# Mutating a nanobody against holo-ACP synthase

The target is holo-ACP synthase from Bacillota, the enzyme that attaches a phosphopantetheine arm to acyl carrier protein.

Target sequence, possibly a single domain: MILGIGTDLVELKRIVQVGEDALASKILTFSERAIYEKKKKKSEFLGGRFAAKEAISKAFGTGIGRFIAFQDIEILPNELGQPVVSIASIVWEKTERKPATIHLTITHSHEYAVAFAILEQRVWNE

Starting nanobody: QVQLQESGGGLVQAGGSLRLSCAASGSTSSITEMGWYRQAPGKQREFVAISHRGETLYAGSVKGRFTISRDNAKNTVYLQMNSLEPEDTAVYYCNVRQSGRQYWGQGTQVTVSA

A model of the two together, with the target as the first chain:
Amino acid sequence: MILGIGTDLVELKRIVQVGEDALASKILTFSERAIYEKKKKKSEFLGGRFAAKEAISKAFGTGIGRFIAFQDIEILPNELGQPVVSIASIVWEKTERKPATIHLTITHSHEYAVAFAILEQRVWNE
Amino acid sequence: QVQLQESGGGLVQAGGSLRLSCAASGSTSSITEMGWYRQAPGKQREFVAISHRGETLYAGSVKGRFTISRDNAKNTVYLQMNSLEPEDTAVYYCNVRQSGRQYWGQGTQVTVSA
């Protein structure tokens, strides 16, 4: 069952204007920061993660704030390089939800990053 | 990888206290969340307490009686359990989140006699 969807669009020039390292400190987890430090196109990575975390928060229906913070959301590549979303357990307990699946896709142009997220509840109570 | 070692369980009379410990070892610098869950016989595992980036949250049934704390220098999370009731009888599991994955301890038995 789909519980929510969200999307967000981010202008990469704004990421540069805000300051990449300052924004990284606010929105990235420790493990995401390690990946960020190795990136050649830092603003593209950071814009993608910002858009993704905003989109996820919209799929929850809360936005970023009291119930879900940027660092409650962790997006790491699997062995195939696909983004895998992990949500801190405290978020599920604060929202009184059973843990659910988040589907995420991120795309870029040279000027923008866009993300779409779907929050899906598994039906079988596993 | 992270390895978890729980301790501090046992048998206690109703109204008594216990303190559970869970030490994390291995690569611990990326641990974001530590917490406690419990599973009573014939029941599903349930949330007890979570500590995440300085925020704490408790299940309603234990709020005011249980306290979670962390020692970051030792990579250890504690659960102080006061005013124990027979309904608190369960296997208590330590949980940590690191690098998008959850790790569970082996569990420690807490038995509260009437």

The target site spans helix residues (Phe30, Ser31, Gln71, Asp72, Ser89, Ile90, Glu93, Lys94), strand residues (Glu74, Leu76, Ser86, Ile87) and the loop residue Ala88. Numbering runs sequentially along each chain, without an antibody scheme.

Every structure and outcome here comes from computation, with nothing measured in the laboratory. Each variant is built on and compared with the working design, the best so far.

## S99A+G100D

Q: What happens when the binder's CDR3 takes S99A+G100D?

A: Predicted affinity falls sharply, and the variant cannot be placed reliably. Originally, Ser99 hydrogen-bonds to target Ser31, and the Gly100 backbone to target Glu74. An aspartate might repel that glutamate, but this pair cannot separate the two mutations.

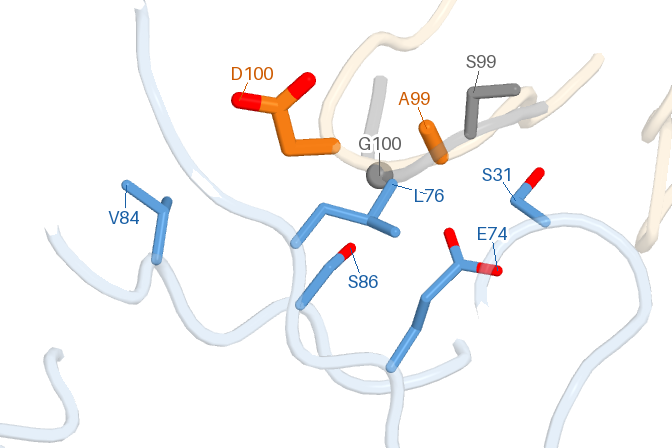
S99A+G100D near target Ser31, Glu74 and Leu76, with old side chains gray, new ones orange and target residues blue. Only one of the repeated predictions is pictured each time, with dashes for its possible hydrogen bonds; the text goes by what most predictions agree on, which may be fewer bonds.

## G100I

Q: How does G100I in CDR3 fare?

A: Predicted affinity falls. Ile100 rests against target Ser86, but the backbone hydrogen bond to target Glu74 disappears, and binder Ser99 switches from target Ser31 to Glu74. Glycine may allow a loop shape that a branched residue resists.

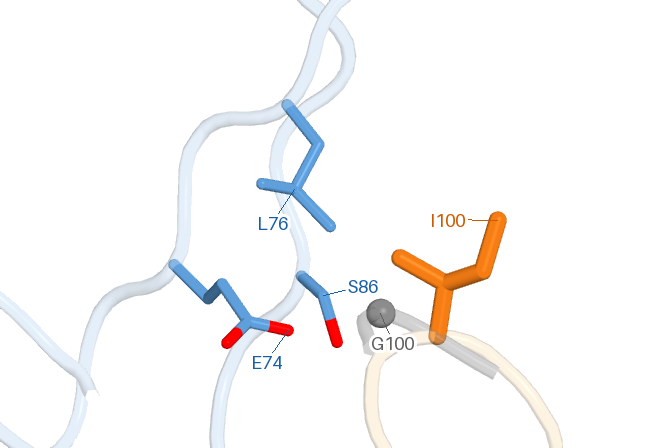
G100I with target Glu74, Leu76 and Ser86.

## S30W+G100T

Q: What follows from S30W in CDR1 with G100T in CDR3?

A: The predicted affinity drops. Trp30 lies against target Phe30, as the serine did. Thr100 behaves like isoleucine, trading the backbone bond to target Glu74 for contact with Ser86, while binder Ser99 again switches partners. Binder Glu33 also loses contact with target Ala88. The repeated pattern suggests position 100 contributes, though the tryptophan may too.

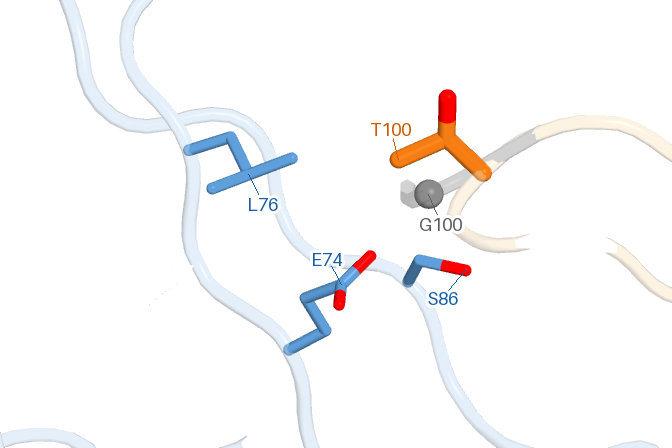
G100T with target Glu74, Leu76 and Ser86.

## S29W

Q: What does S29W do in CDR1?

A: Predicted affinity stays about level, so the working design is unchanged. Serine and tryptophan both sit against target Phe30, and the large ring finds no additional partner.

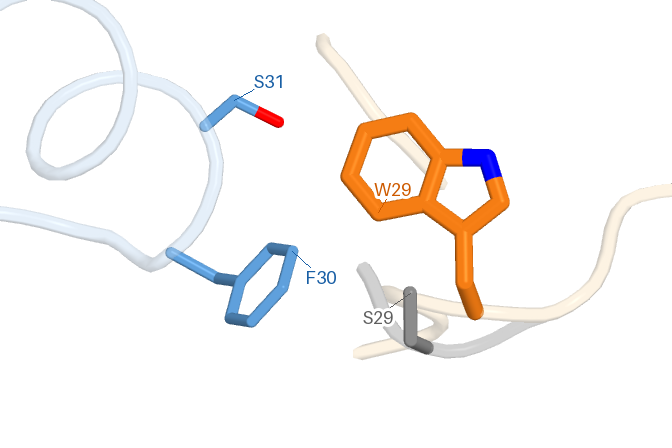
S29W with target Phe30 and Ser31.

## S99G+G100F

Q: How does CDR3 respond to S99G+G100F?

A: A steep fall in predicted affinity follows, with no dependable binding pose. Gly99 lacks the hydroxyl that bonded to target Ser31, and Phe100 adds bulk where the backbone met target Glu74. Either could matter, though every replacement of Gly100 has accompanied a loss.

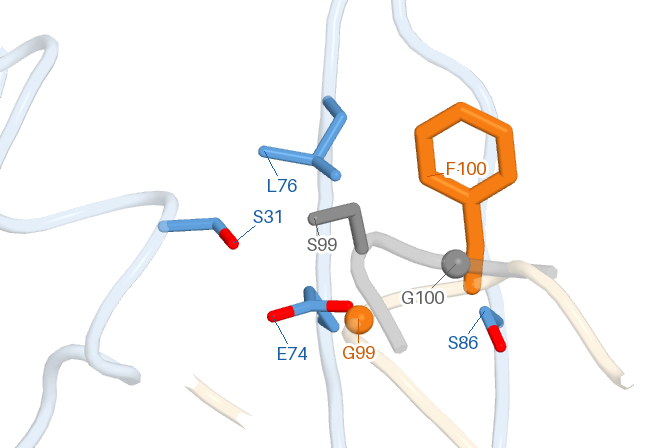
S99G+G100F laid onto the earlier design's pose, with target Ser31, Glu74, Leu76 and Ser86.

## I50F+R97F

Q: What comes of I50F in CDR2 together with R97F in CDR3?

A: Predicted affinity falls a long way, and the binder's placement becomes uncertain. Ile50 had nestled against target Ser89 and Ile90, while Arg97 hydrogen-bonded to target Ser86, Ser89 and the Ile87 backbone. A phenyl ring cannot make those bonds, and one at position 50 may crowd the helix.

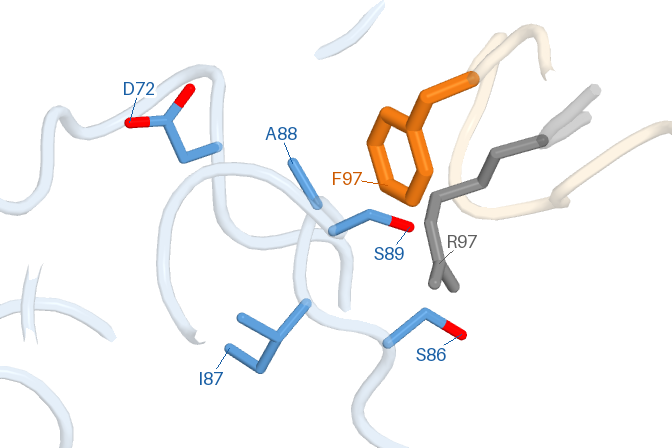
R97F with target Ser86, Ile87, Ala88 and Ser89.

## S99A

Q: What is the effect of S99A alone in CDR3?

A: Predicted affinity rises, and this becomes the working design. Ala99 gives up the hydrogen bond to target Ser31 and only grazes Ser31, Glu74 and Leu76, so the contacts do not explain the gain. The result does implicate G100D in the loss seen with S99A+G100D.

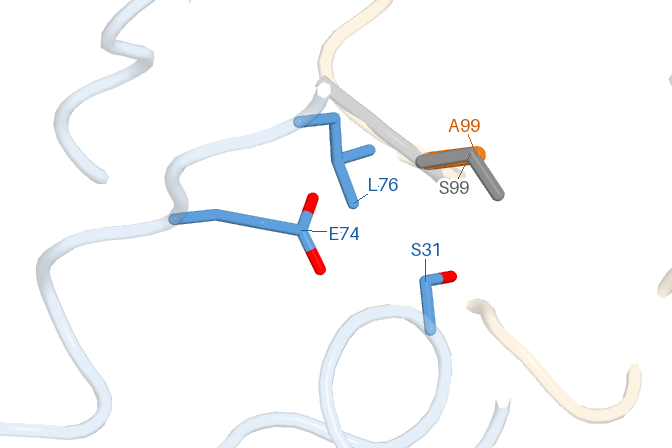
S99A with target Ser31, Glu74 and Leu76.

## S30G+T32S

Q: How does CDR1 fare with S30G+T32S?

A: The predicted affinity goes up, and both mutations join S99A in the working design. Gly30 merely brushes target Phe30, where serine sat more firmly, and Ser32 loses threonine's faint contact with target Glu74. Smaller residues may let the loop settle better, but no new contact accounts for the rise, and neither mutation is tested alone.

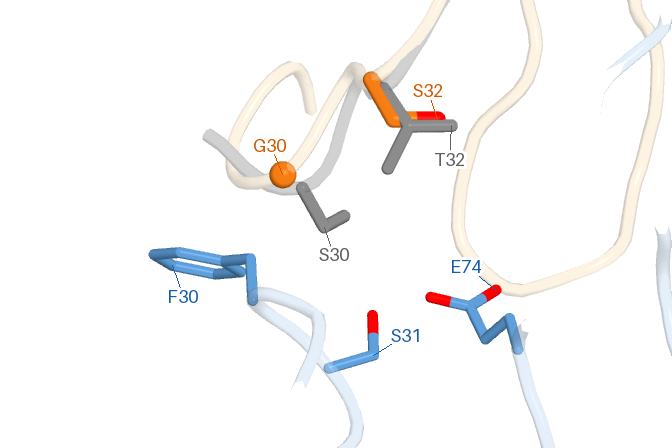
S30G+T32S with target Phe30, Ser31 and Glu74.

## E33D+R53K

Q: What happens with E33D in CDR1 and R53K in CDR2?

A: Predicted affinity plunges, and no trustworthy pose emerges. Glu33 had hydrogen-bonded to the target's Ser89 side chain and the backbone of Ser89 and Ile90, and Arg53 to target Gln71. Both mutations preserve charge, which suggests that reach or hydrogen-bond geometry matters at one or both positions.

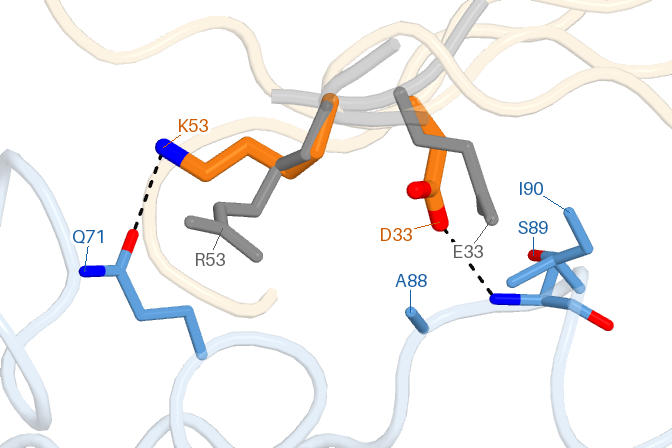
E33D+R53K with target Gln71, Ala88, Ser89 and Ile90.

## G30S+A99E

Q: What results from G30S in CDR1 plus A99E in CDR3?

A: Predicted affinity falls. Ser30 regains its contact with target Phe30, and Glu99 hydrogen-bonds to target Ser31 and leans on Leu76. However, binder Arg97 loses its hold on the target's Ile87 backbone and Ala88. The new contacts may come at the cost of shifting CDR3, although undoing S30G could also contribute.

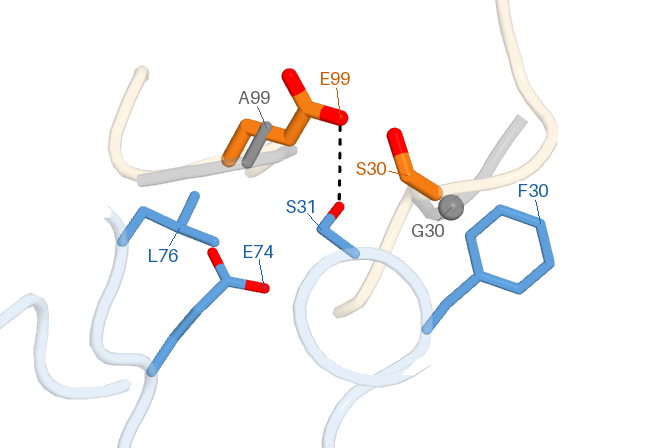
G30S+A99E with target Phe30, Ser31, Glu74 and Leu76.

## E55M

Q: What does E55M do in CDR2?

A: It lowers predicted affinity. Glu55 lay against target Ile90 and Lys94 and formed a salt bridge with the lysine. Uncharged Met55 keeps only a glancing contact with Ile90, so the lost charge pair is a likely cause.

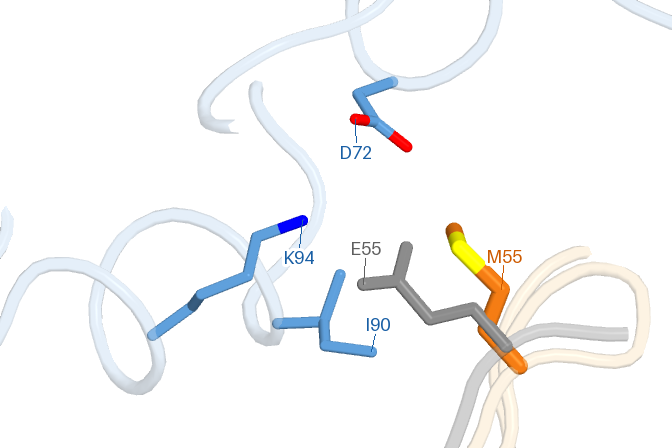
E55M with target Asp72, Ile90 and Lys94.

## E33D+Q102F

Q: How does E33D in CDR1 fare alongside Q102F in CDR3?

A: Predicted affinity falls steeply. The shorter Asp33 still bonds to the target's Ser89 backbone but misses the Ser89 side chain and Ile90 backbone. Binder Arg97 also loses its bonds to target Ile87 and Ser89. Phe102 only skims the target, much as glutamine did, so the aspartate is the likelier cause.

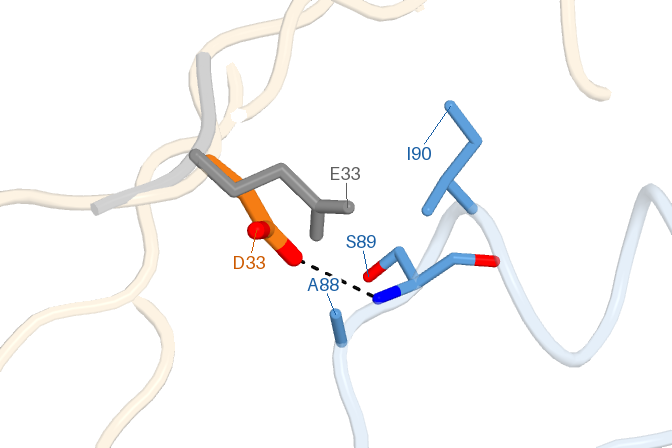
E33D with target Ala88, Ser89 and Ile90.

## S29D+I50M

Q: What follows from S29D in CDR1 and I50M in CDR2?

A: There is a large fall in predicted affinity. Asp29 no longer stays against target Phe30, and Met50 retains target Ile90 but loses Ser89. A new hydrogen bond from binder Gln102 to target Ser89 does not compensate. A charge may suit the aromatic surface poorly, or methionine may fit less snugly than isoleucine.

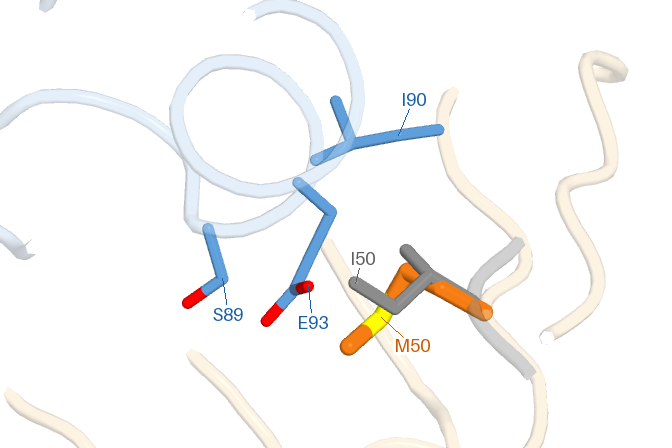
I50M with target Ser89, Ile90 and Glu93.

## E55V+L57V

Q: How does CDR2 respond to E55V+L57V?

A: Predicted affinity drops sharply. Val55 still touches target Ile90 but cannot form the salt bridge to Lys94. Val57 keeps target Ile90 and Lys94 but, unlike leucine, misses Glu93, and binder His52 loses target Ala88. The fall exceeds that of E55M, perhaps because shorter side chains also leave the helix less covered.

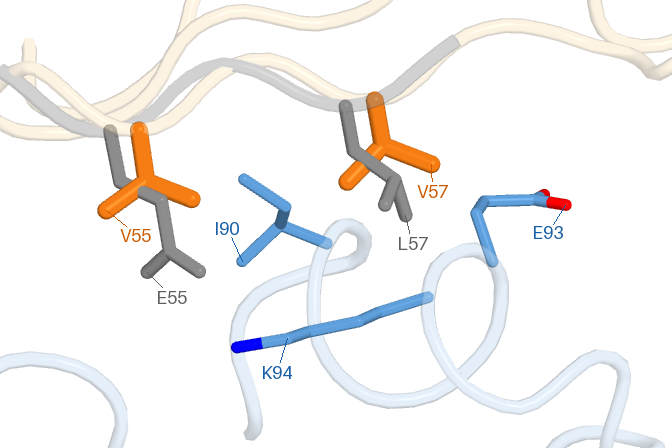
E55V+L57V with target Ile90, Glu93 and Lys94.

## R97K+Q102F

Q: What happens when CDR3 takes R97K+Q102F?

A: Predicted affinity rises, and the working design keeps both mutations. Lys97 gives up arginine's bonds to target Ser89 and the Ile87 backbone, retains Ser86 and Ala88, and gains a salt bridge to target Glu74. Phe102 again only skims target Ile87 and Ser89. The new charge pair plausibly explains the rise, though neither mutation is isolated.

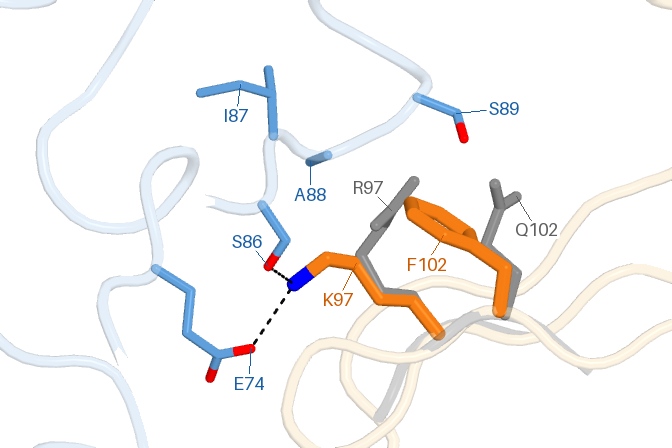
R97K+Q102F with target Glu74, Ser86, Ile87, Ala88 and Ser89.

## E33T

Q: What is the effect of E33T in CDR1?

A: Predicted affinity falls heavily, leaving no reliable pose. Threonine lacks both the length and the carboxylate with which Glu33 bonded to target Ser89 and Ile90. This single mutation shows how much the modelled interface depends on that glutamate, in line with both E33D variants.

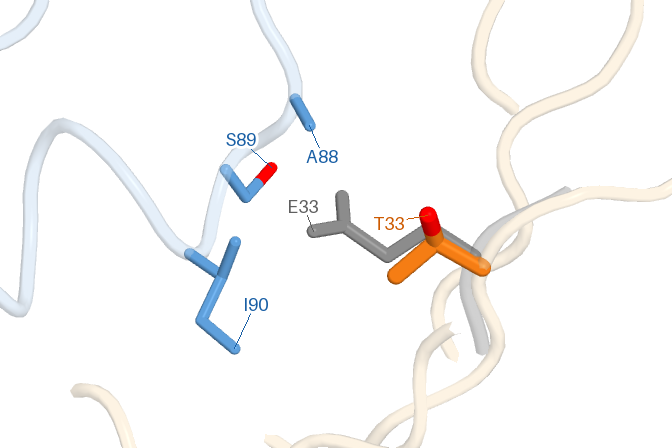
E33T laid onto the earlier design's pose, with target Ala88, Ser89 and Ile90.

## The resulting design

The best design carries S30G+T32S+R97K+S99A+Q102F. Its predicted affinity is far above that of the starting nanobody, and its interface is modelled with confidence.

Final sequence: QVQLQESGGGLVQAGGSLRLSCAASGSTSGISEMGWYRQAPGKQREFVAISHRGETLYAGSVKGRFTISRDNAKNTVYLQMNSLEPEDTAVYYCNVKQAGRFYWGQGTQVTVSA

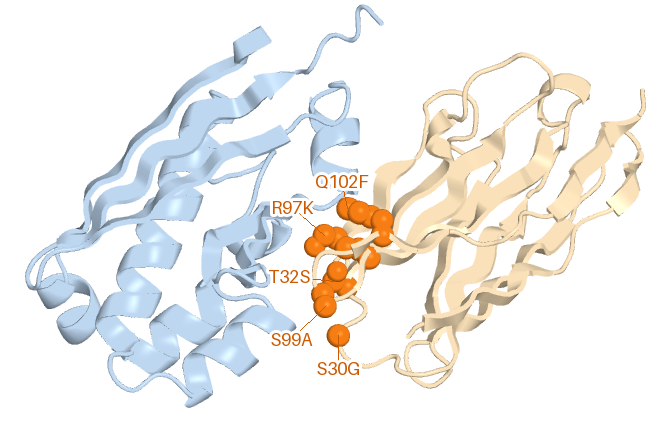
The whole final complex, with the target pale blue, the binder pale orange and side chains that differ from the start as orange spheres.

## What this target wants from a binder

The predictions favor a binder anchored around target Ala88, Ser89 and Ile90, with a glutamate at binder position 33 long enough to bond to the backbone there. Binder Ile50 and Leu57 supply aliphatic cover for target Ile90, while Glu55 provides a negative charge for target Lys94. Binder Phe47, His52 and Arg53 meet target Glu93, Asp72 and Gln71 respectively, though their individual contributions remain untested.

In CDR3, the predictions favor lysine at 97 to pair with target Glu74 (tested together with Phe102), a small alanine at 99, and glycine at 100, whose backbone also bonds to Glu74. In CDR1 they favor the small Gly30 and Ser32 as a pair, and tryptophan at 29 adds no evident benefit.

The changes to avoid, by these predictions, are shortening Glu33, neutralizing Glu55 and adding a side chain at position 100. Replacing Ile50, shortening Leu57 and placing an acid at 29 or 99 also look unfavorable, although those were tried only in combination with other mutations.